Scientist: An arginine sits midway along a short strand at this site on the target, a UDP-glucose/GDP-mannose dehydrogenase dimerisation domain-containing protein from the Parcubacteria group. The binder is a nanobody, numbered sequentially along its chain.

Target: MKERQEKHLIIGAGEVGQALFNVLKKHYYVVLRDKDGHKKEKFDVVHIAYPPSKNFVRITRRYNVLYRPRLIIVHSTVPVGTTRKLGRLAVHSPIRGTHTRGHHPGVMRGKKQPTGEQSQSYLGQSLKFFVKYFAGPKAPEAAQYFEKAGIATRVFKKPETTELLKILDTTYLGWNVVFAKEVKRMCDEKGLYFDEVYAIPNRDYNEGYRRFGMPHVIRPVLKAMPGKIGGHCVIQNCDLLDDWLTQIVKERNKKY

Starting binder: QVQLVESGGGLVQAGGSLRLSCAASGSISSIEWMGWYRQAPGKQREVVATSFDDDDLYYADSVKGRFTISRDNDKNTVDLQMNNLKPEDTADYYCRAQLPSYGPGGANYWGQGTQVTVSS

Backbone model:
């Protein structure tokens, strides 16, 4: 009797979907589609890689009916509570990685940012350098697919854990960017150099703690780039959580 | 360093029972979850049962009602009671544990496996 191969469908053909496709296609039968590319065949695992919307749960439930998978993996950054509404077959697993080498809010590393296919290539490559989280009743099963691709994993019990941690991961970065921009503004007003007030002291602080054997108390050292908070998702993810932590970042960003 | 050692595998007739045990040893502050996986010849490894705690258990559909997972957090052990065994349960059975600290293999540790053979 012929051994049956797992069939994977990725819905969402943007940067995240392309990165997932490139990682998984080496190990499984994988089909990539956007929202318009209907397929009639059944799939064992459905990967959701499209952005959140007010209709996210309704649309994802439609795909569950259409493809009848045994497992849904939500890679999207979504509001807390979203994945649980999809039932026990759904696992939340947010994406961690970089779209470009050196592209980070508050840090620039030279020339023009890569776009399109180059950006997708960096995201796919960078996924294996970060622990991928999986949360929900079927998380141990979902994690296996990425472990075979050489990605380190960690499993959590509640999908709300990974929903919240992803939003706060980018919000924490947003707070640090706001802090650096505010320090730069103060330096400009007082005729002082940002590097002497912010960058040098924080690097010296980090070296001090490294020498003391406490590297876990280090500080980020960012550049205060002009204009609004750059990069992917920081401000967008702030919209997914109604809290003063996210509102401070959004309100300050309006003024840049 | 953390090691997982499985025991209890062997040959059993269809309809019979086996109890697998897995002991975790080494520098362990806590274990976030433990579980059993299996791999039959020529097949992919699959989840059999997992336990976050006594009330949060997962079983694969193929083993529900026949297999029971249990943990002893004081001894850092996880057992798998396998009843009404079928020939399709024949596989290498692997123990797995996830710990809070990051180790050389990530947060996850695997045993070397114990073989279960169910004869018809």
């Amino acid at each position: 009797m012929k051994e049956r191969q797992e069939k994977h469908l990725i819905i969402g053909a943007g940067e995240v979907g392309q990165a997932l496709f490139n990682v998984l296609k080496k190990h499984y039968y994988v089909v990539l589609r956007d929202k318009d590319g209907h397929k009639k065949e059944k799939f064992d695992v459905v990967h959701i890689a499209y952005p959140p919307s007010k209709n996210f749960v309704r649309i994802t439930r439609r795909y569950n009916v259409l493809y009848r998978p045994r497992l849904i993996i939500v890679h999207s950054t979504v509001p807390v509570g979203t994945t649980r509404k999809l039932g026990r077959l759904a696992v939340h697993s947010p994406i961690r990685g970089t779209h470009t080498r050196g592209h980070h809010p508050g840090v620039m590393r030279g020339k023009k940012q890569p776009t399109g296919e180059q950006s997708q290539s960096y995201l796919g490559q960078s996924l294996k350098f970060f622990v991928k989280y999986f949360a929900g009743p079927k998380a141990p099963e979902a994690a296996q697919y990425f472990e075979k691709a050489g990605i380190a994993t960690r499993v959590f019990k509640k999908p709300e854990t990974t929903e919240l941690l992803k939003i706060l991961d980018t919000t924490y970065l947003g707070w640090n960017v706001v802090f650096a921009k505010e320090v730069k503004r103060m330096c400009d007003e007082k005729g002082l150099y940002f590097d002497e007030v912010y960058a040098i002291p924080n690097r010296d602080y980090n070296e001090g703690y490294r020498r003391f054997g406490m590297p876990h108390v280090i500080r980020p050292v960012l550049k205060a780039m002009p204009g609004k908070i750059g990069g992917h998702c920081v401000i967008q993810n702030c919209d997914l959580l109604d809290d003063w932590l996210t509102q401070i970042v959004k309100e300050r960003n309006k003024k840049y | 360093q953390v090691q997982l050692v499985e025991s209890g595998g062997g040959l059993v007739q269809a309809g019979g029972s086996l109890r697998l045990s897995c002991a975790a040893s080494g520098s362990i502050s806590s274990i976030e979850w433990m579980g059993w996986y299996r791999q039959a010849p020529g097949k992919q490894r699959e989840v059999v049962a997992t336990s976050f705690d006594d009330d949060d258990l997962y079983y694969a559909d193929s083993v529900k009602g026949r297999f029971t997972i249990s943990r002893d957090n004081d001894k850092n052990t996880v057992d798998l009671q396998m009843n009404n065994l079928k020939p399709e349960d024949t596989a290498d059975y692997y123990c797995r544990a996830q710990l809070p600290s990051y180790g050389p293999g990530g947060a996850n540790y695997w045993g070397q496996g114990t073989q279960v053979t169910v004869s018809s």

Colleague: That is target Arg154. Every structure and outcome here is a model's presumably reasonable guess, not a measurement. Each round mutates the best binder so far, the parent.

Scientist: Binder Thr50 rests on target Pro140, and binder Arg96 pairs with target Glu147. Would threonine 50 to aspartate with arginine 96 to aspartate help or hurt?

Colleague: Hurt badly, by prediction. No reliable pose emerges, perhaps because one new carboxylate faces a nonpolar ring and the other an acid.

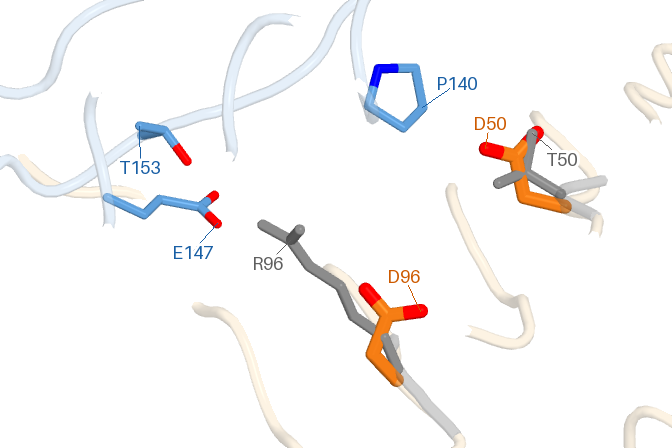
Threonine 50 and arginine 96 to aspartate, overlaid on the parent's pose near target Pro140 and Glu147, with old side chains gray, new ones orange and target residues blue. Here and below, any dashes link polar atoms that lie close in one sampled model; the text goes by what most predictions agree on, which may be fewer bonds.

Scientist: Binder Phe52 lies against target Val155, Phe156 and Lys157, while binder Tyr58 touches target Lys138 and hydrogen-bonds to Glu141. Would phenylalanine 52 to lysine with tyrosine 58 to isoleucine make binding worse or better?

Colleague: Far worse, as modelled, with no clear placement. Losing two CDR2 rings probably removes important packing.

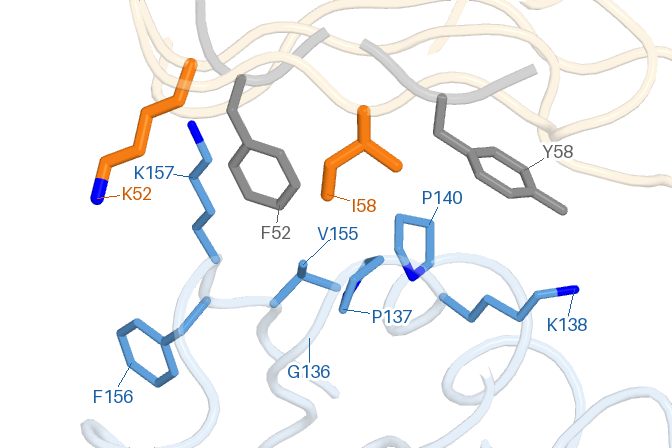
Phenylalanine 52 to lysine and tyrosine 58 to isoleucine, near target Lys138 and Phe156.

Scientist: Would phenylalanine 52 to threonine alone, at that same patch, be a step backward?

Colleague: Yes, predicted binding worsens greatly and the pose becomes uncertain. Threonine is probably too small to replace the ring.

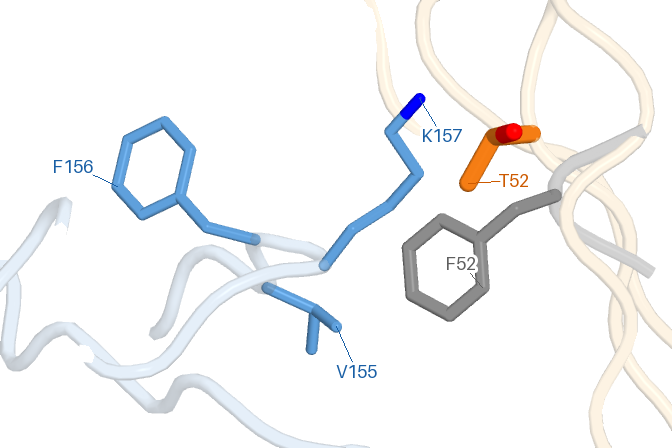
Phenylalanine 52 to threonine, beside target Val155, Phe156 and Lys157.

Scientist: Binder Trp33 covers target Pro140 and Val155, and binder Asn108 hydrogen-bonds to target Thr153's backbone. Would you expect tryptophan 33 to lysine with asparagine 108 to aspartate to destabilise the complex?

Colleague: Yes, likely severely, leaving no dependable pose. Lysine may suit that nonpolar patch poorly, and aspartate's side chain cannot donate a hydrogen bond.

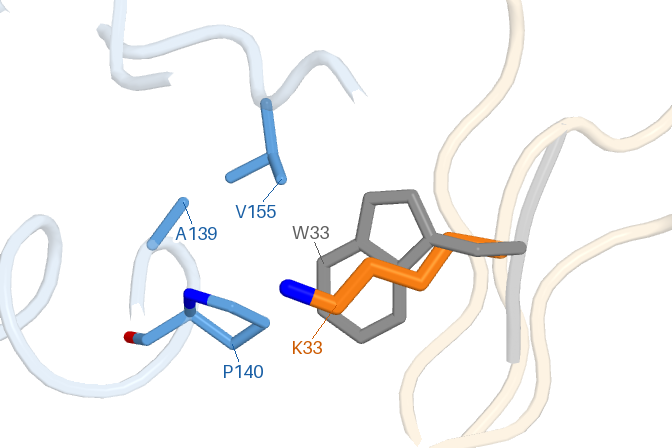
Tryptophan 33 to lysine, overlaid on the parent's pose near target Pro140 and Val155.

Scientist: Would threonine 50 to isoleucine, against target Pro140, help or hurt?

Colleague: Hurt greatly, says the prediction, which cannot place the binder. With aspartate also appearing in a poor variant, this spot may need something small and uncharged.

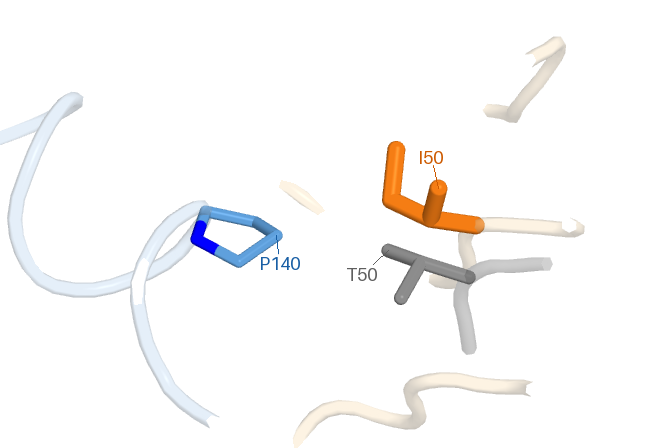
Threonine 50 to isoleucine, beside target Pro140.

Scientist: Binder Gln98 touches target Arg154 and Val155, bonding to the latter's backbone. Would glutamine 98 to tryptophan, with arginine 96 to tyrosine opposite target Glu147, make binding worse or better?

Colleague: Much worse in the model, with no trustworthy pose. The rings may crowd the site while sacrificing a salt bridge and a hydrogen bond.

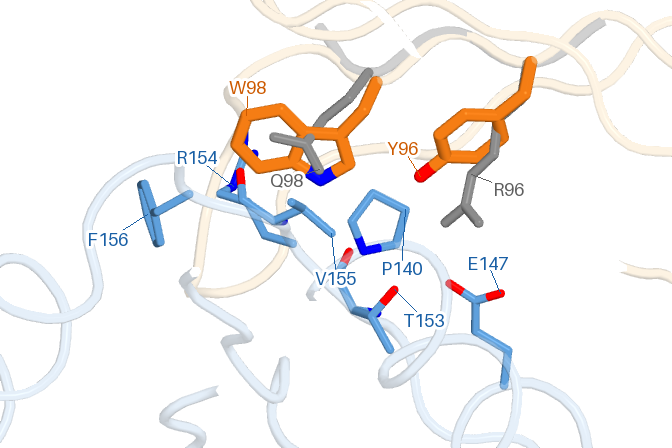
Arginine 96 to tyrosine and glutamine 98 to tryptophan, overlaid on the parent's pose near target Glu147 and Val155.

Scientist: In the binder's CDR3, Gly106 has no lasting partner, while Asn108 holds target Thr153's backbone. Would glycine 106 to lysine with asparagine 108 to histidine be a step backward?

Colleague: No, a predicted step forward, and both enter the parent. Binder His108 bonds to both backbone and side chain of target Thr153, while binder Lys106 stays unpartnered. Target Arg154 gains two hydrogen bonds from binder Ser101 but loses its links to binder Glu32 and Leu99. The added bonds may explain the gain, though neither mutation is isolated.

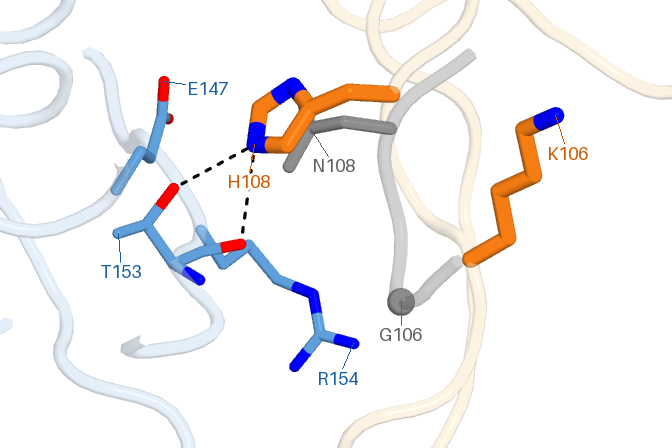
Glycine 106 to lysine and asparagine 108 to histidine, with target Thr153 and Arg154.

Scientist: Binder Trp33 and Gln98 both lean on target Val155. Would you expect tryptophan 33 to isoleucine with glutamine 98 to leucine to destabilise the complex?

Colleague: Yes, likely by a lot, and no convincing pose remains. Hydrophobicity alone apparently cannot replace a broad ring and a hydrogen-bonding amide.

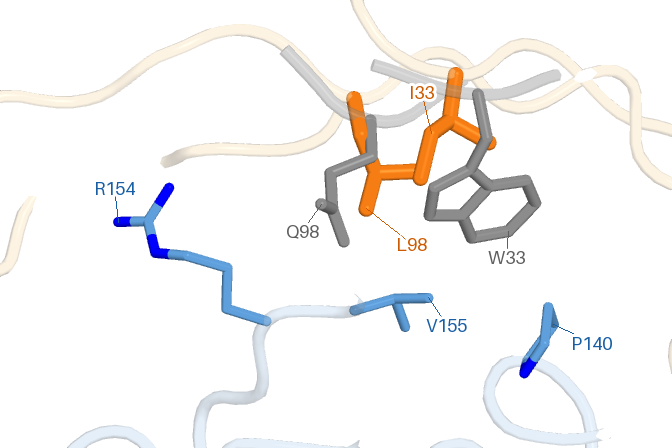
Tryptophan 33 to isoleucine and glutamine 98 to leucine, near target Pro140 and Val155.

Scientist: Binder Phe52 touches target Lys157, with which binder Asp53 forms a salt bridge. Would phenylalanine 52 to glutamine with aspartate 53 to asparagine help or hurt?

Colleague: Hurt heavily, as computed. The pose is unresolved, plausibly because ring and charge vanish together.

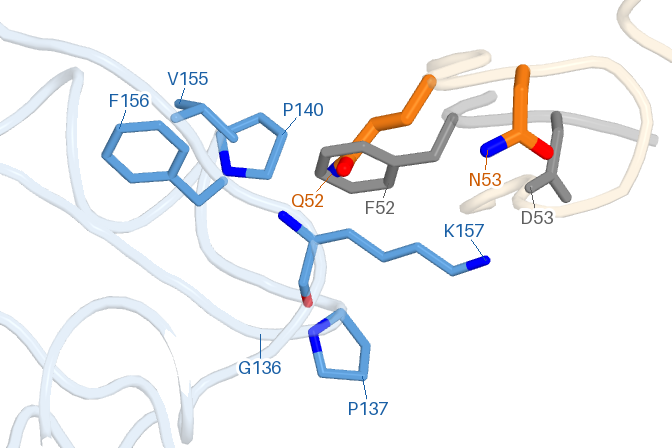
Phenylalanine 52 to glutamine and aspartate 53 to asparagine, near target Phe156 and Lys157.

Scientist: Binder Gly103 grazes target Val131 and Arg154. Would glycine 103 to aspartate, with arginine 96 to serine at the bridge to target Glu147, make binding worse or better?

Colleague: Far worse, by prediction, without a settled pose. Losing that bridge is a plausible cause, though the loop may also need glycine's flexibility.

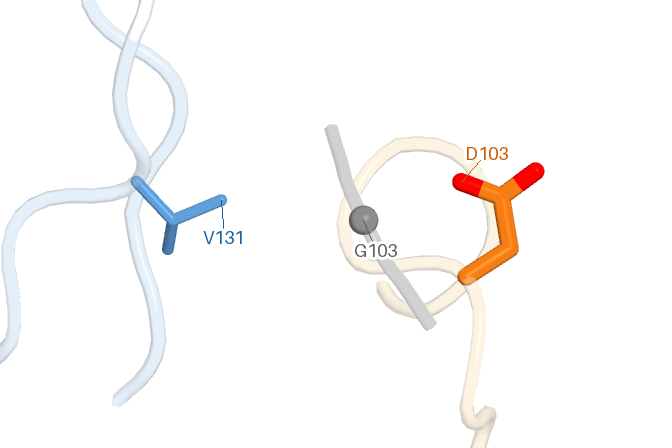
Glycine 103 to aspartate, near target Val131.

Scientist: Would aspartate 53 to asparagine, at the bridge to target Lys157, with glycine 103 to leucine, near target Val131, be a step backward?

Colleague: Yes, expected binding falls sharply, and the placement is unreliable. Lost charge or added bulk could be responsible.

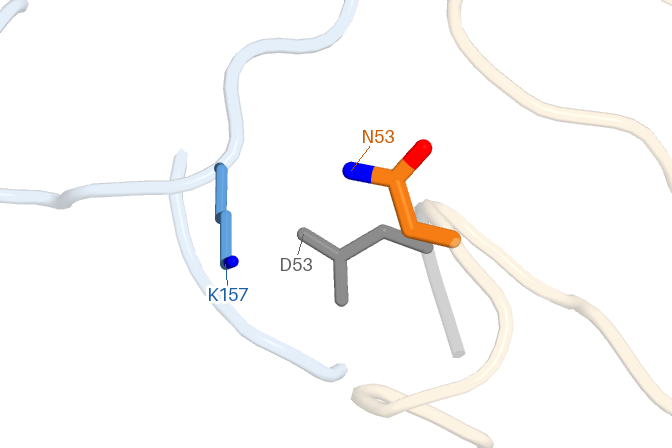
Aspartate 53 to asparagine, beside target Lys157.

Scientist: Binder Ser101 and His108 hydrogen-bond to target Arg154 and Thr153 respectively. Would you expect serine 101 to tyrosine with histidine 108 back to asparagine to destabilise the complex?

Colleague: Yes, it is likely destabilised, though less drastically. Each position keeps its backbone-mediated bond but loses the other, which seemingly outweighs binder Glu32 regaining target Arg154.

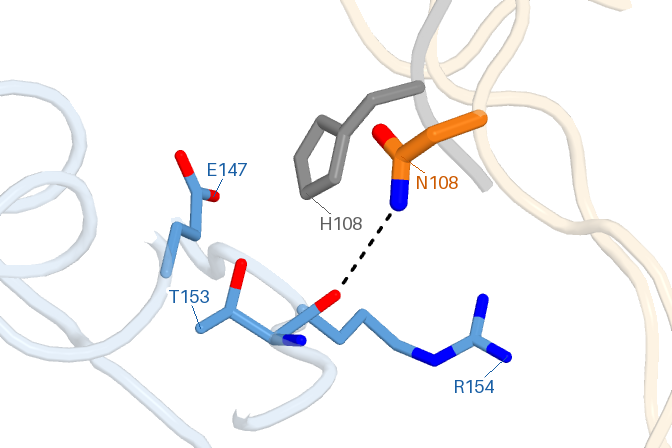
Histidine 108 to asparagine, near target Thr153 and Arg154.

Scientist: Binder Tyr58 meets target Lys138 and Glu141, and binder Gly103 skims target Val131. Would tyrosine 58 to arginine with glycine 103 to asparagine help or hurt?

Colleague: Hurt greatly, as modelled. Binder Arg58 lies on target Pro137 but approaches target Arg88, probably causing repulsion. Binder Asn103 finds no stable partner, and target Arg154 trades a bond with binder Ser101 for a bridge to binder Glu32.

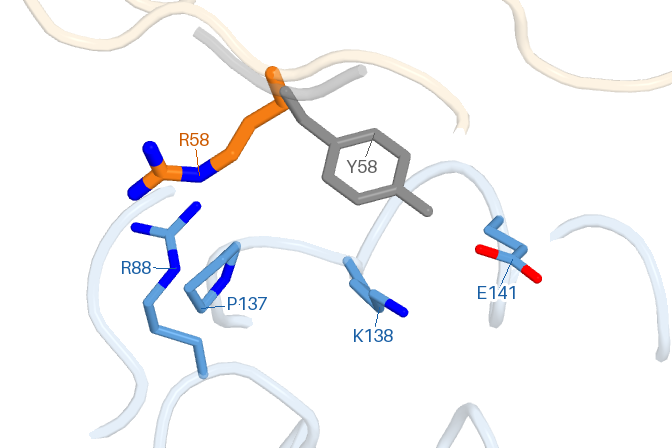
Tyrosine 58 to arginine, near target Arg88, Pro137 and Glu141.

Scientist: Binder Asp56 presses against target Lys157 in a salt bridge. Hypothetically, would aspartate 56 to glycine make binding worse or better?

Colleague: Better, by prediction, so it joins the parent. Binder Gly56 only brushes the lysine, but binder Asp55 takes over the bridge, and binder Glu32 pairs with target Arg154 again. Glycine may let CDR2 settle more comfortably.

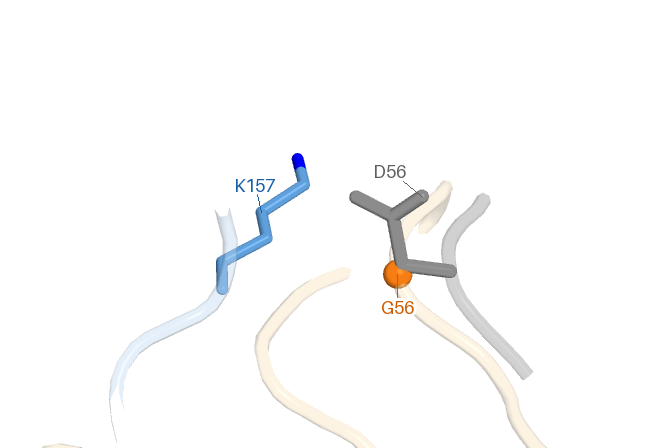
Aspartate 56 to glycine, beside target Lys157.

Scientist: Binder Phe52 spans target Val155 to Lys157, while binder Ala107 scarcely reaches target Thr153 and Arg154. Would you expect phenylalanine 52 to tyrosine with alanine 107 to tyrosine to destabilise the complex?

Colleague: No, it is likely stabilised, and both are kept. Binder Tyr52 still covers target Phe156 and Lys157, while binder Tyr107 lies against target Arg154 and bonds to Thr153's backbone. Binder Gln44 and Tyr58 gain packing, as Trp33 and Gln98 lose some. Keeping one ring and adding another plausibly improves the fit, but their shares are unknown.

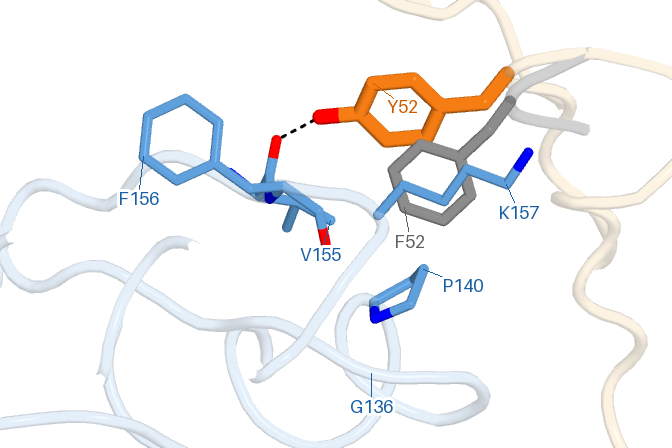
Phenylalanine 52 to tyrosine, near target Phe156 and Lys157.

Scientist: Which design comes out best overall?

Colleague: That one, predicted to bind far better than the start, with a confidently modelled interface. It carries Tyr52, Gly56, Lys106, Tyr107 and His108.

Final binder: QVQLVESGGGLVQAGGSLRLSCAASGSISSIEWMGWYRQAPGKQREVVATSYDDDGLYYADSVKGRFTISRDNDKNTVDLQMNNLKPEDTADYYCRAQLPSYGPGKYHYWGQGTQVTVSS

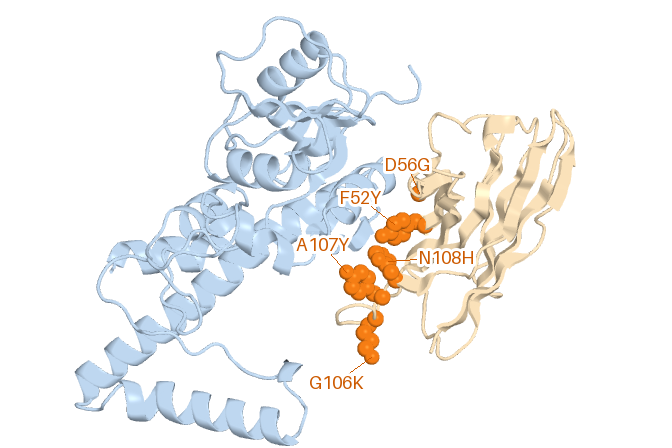
The final complex, target pale blue and binder pale orange, with side chains that differ from the start as orange spheres.

Scientist: So what does this target want from a binder?

Colleague: The predictions favor aromatic rings along the target's stretch from Arg154 to Lys157, supplied by binder Trp33, Tyr107 and phenylalanine or tyrosine at 52. Binder Gln98, Leu99, Ser101 and Tyr107 add backbone-mediated hydrogen bonds along the strand. Opposite charges flank it, with binder Arg96 facing target Glu147 and binder Asp53 facing target Lys157. Around target Pro140 and Glu141, the preference is for a compact Thr50 and a hydrogen-bonding Tyr58 on the binder, and glycine beats aspartate at binder position 56.

The clearest things to avoid in the binder are losing the ring at 52 and putting isoleucine at 50. Paired mutations also argue, less directly, against replacing Trp33, Asp53, Arg96, Gln98 or Gly103, or bringing a positive charge near target Arg88.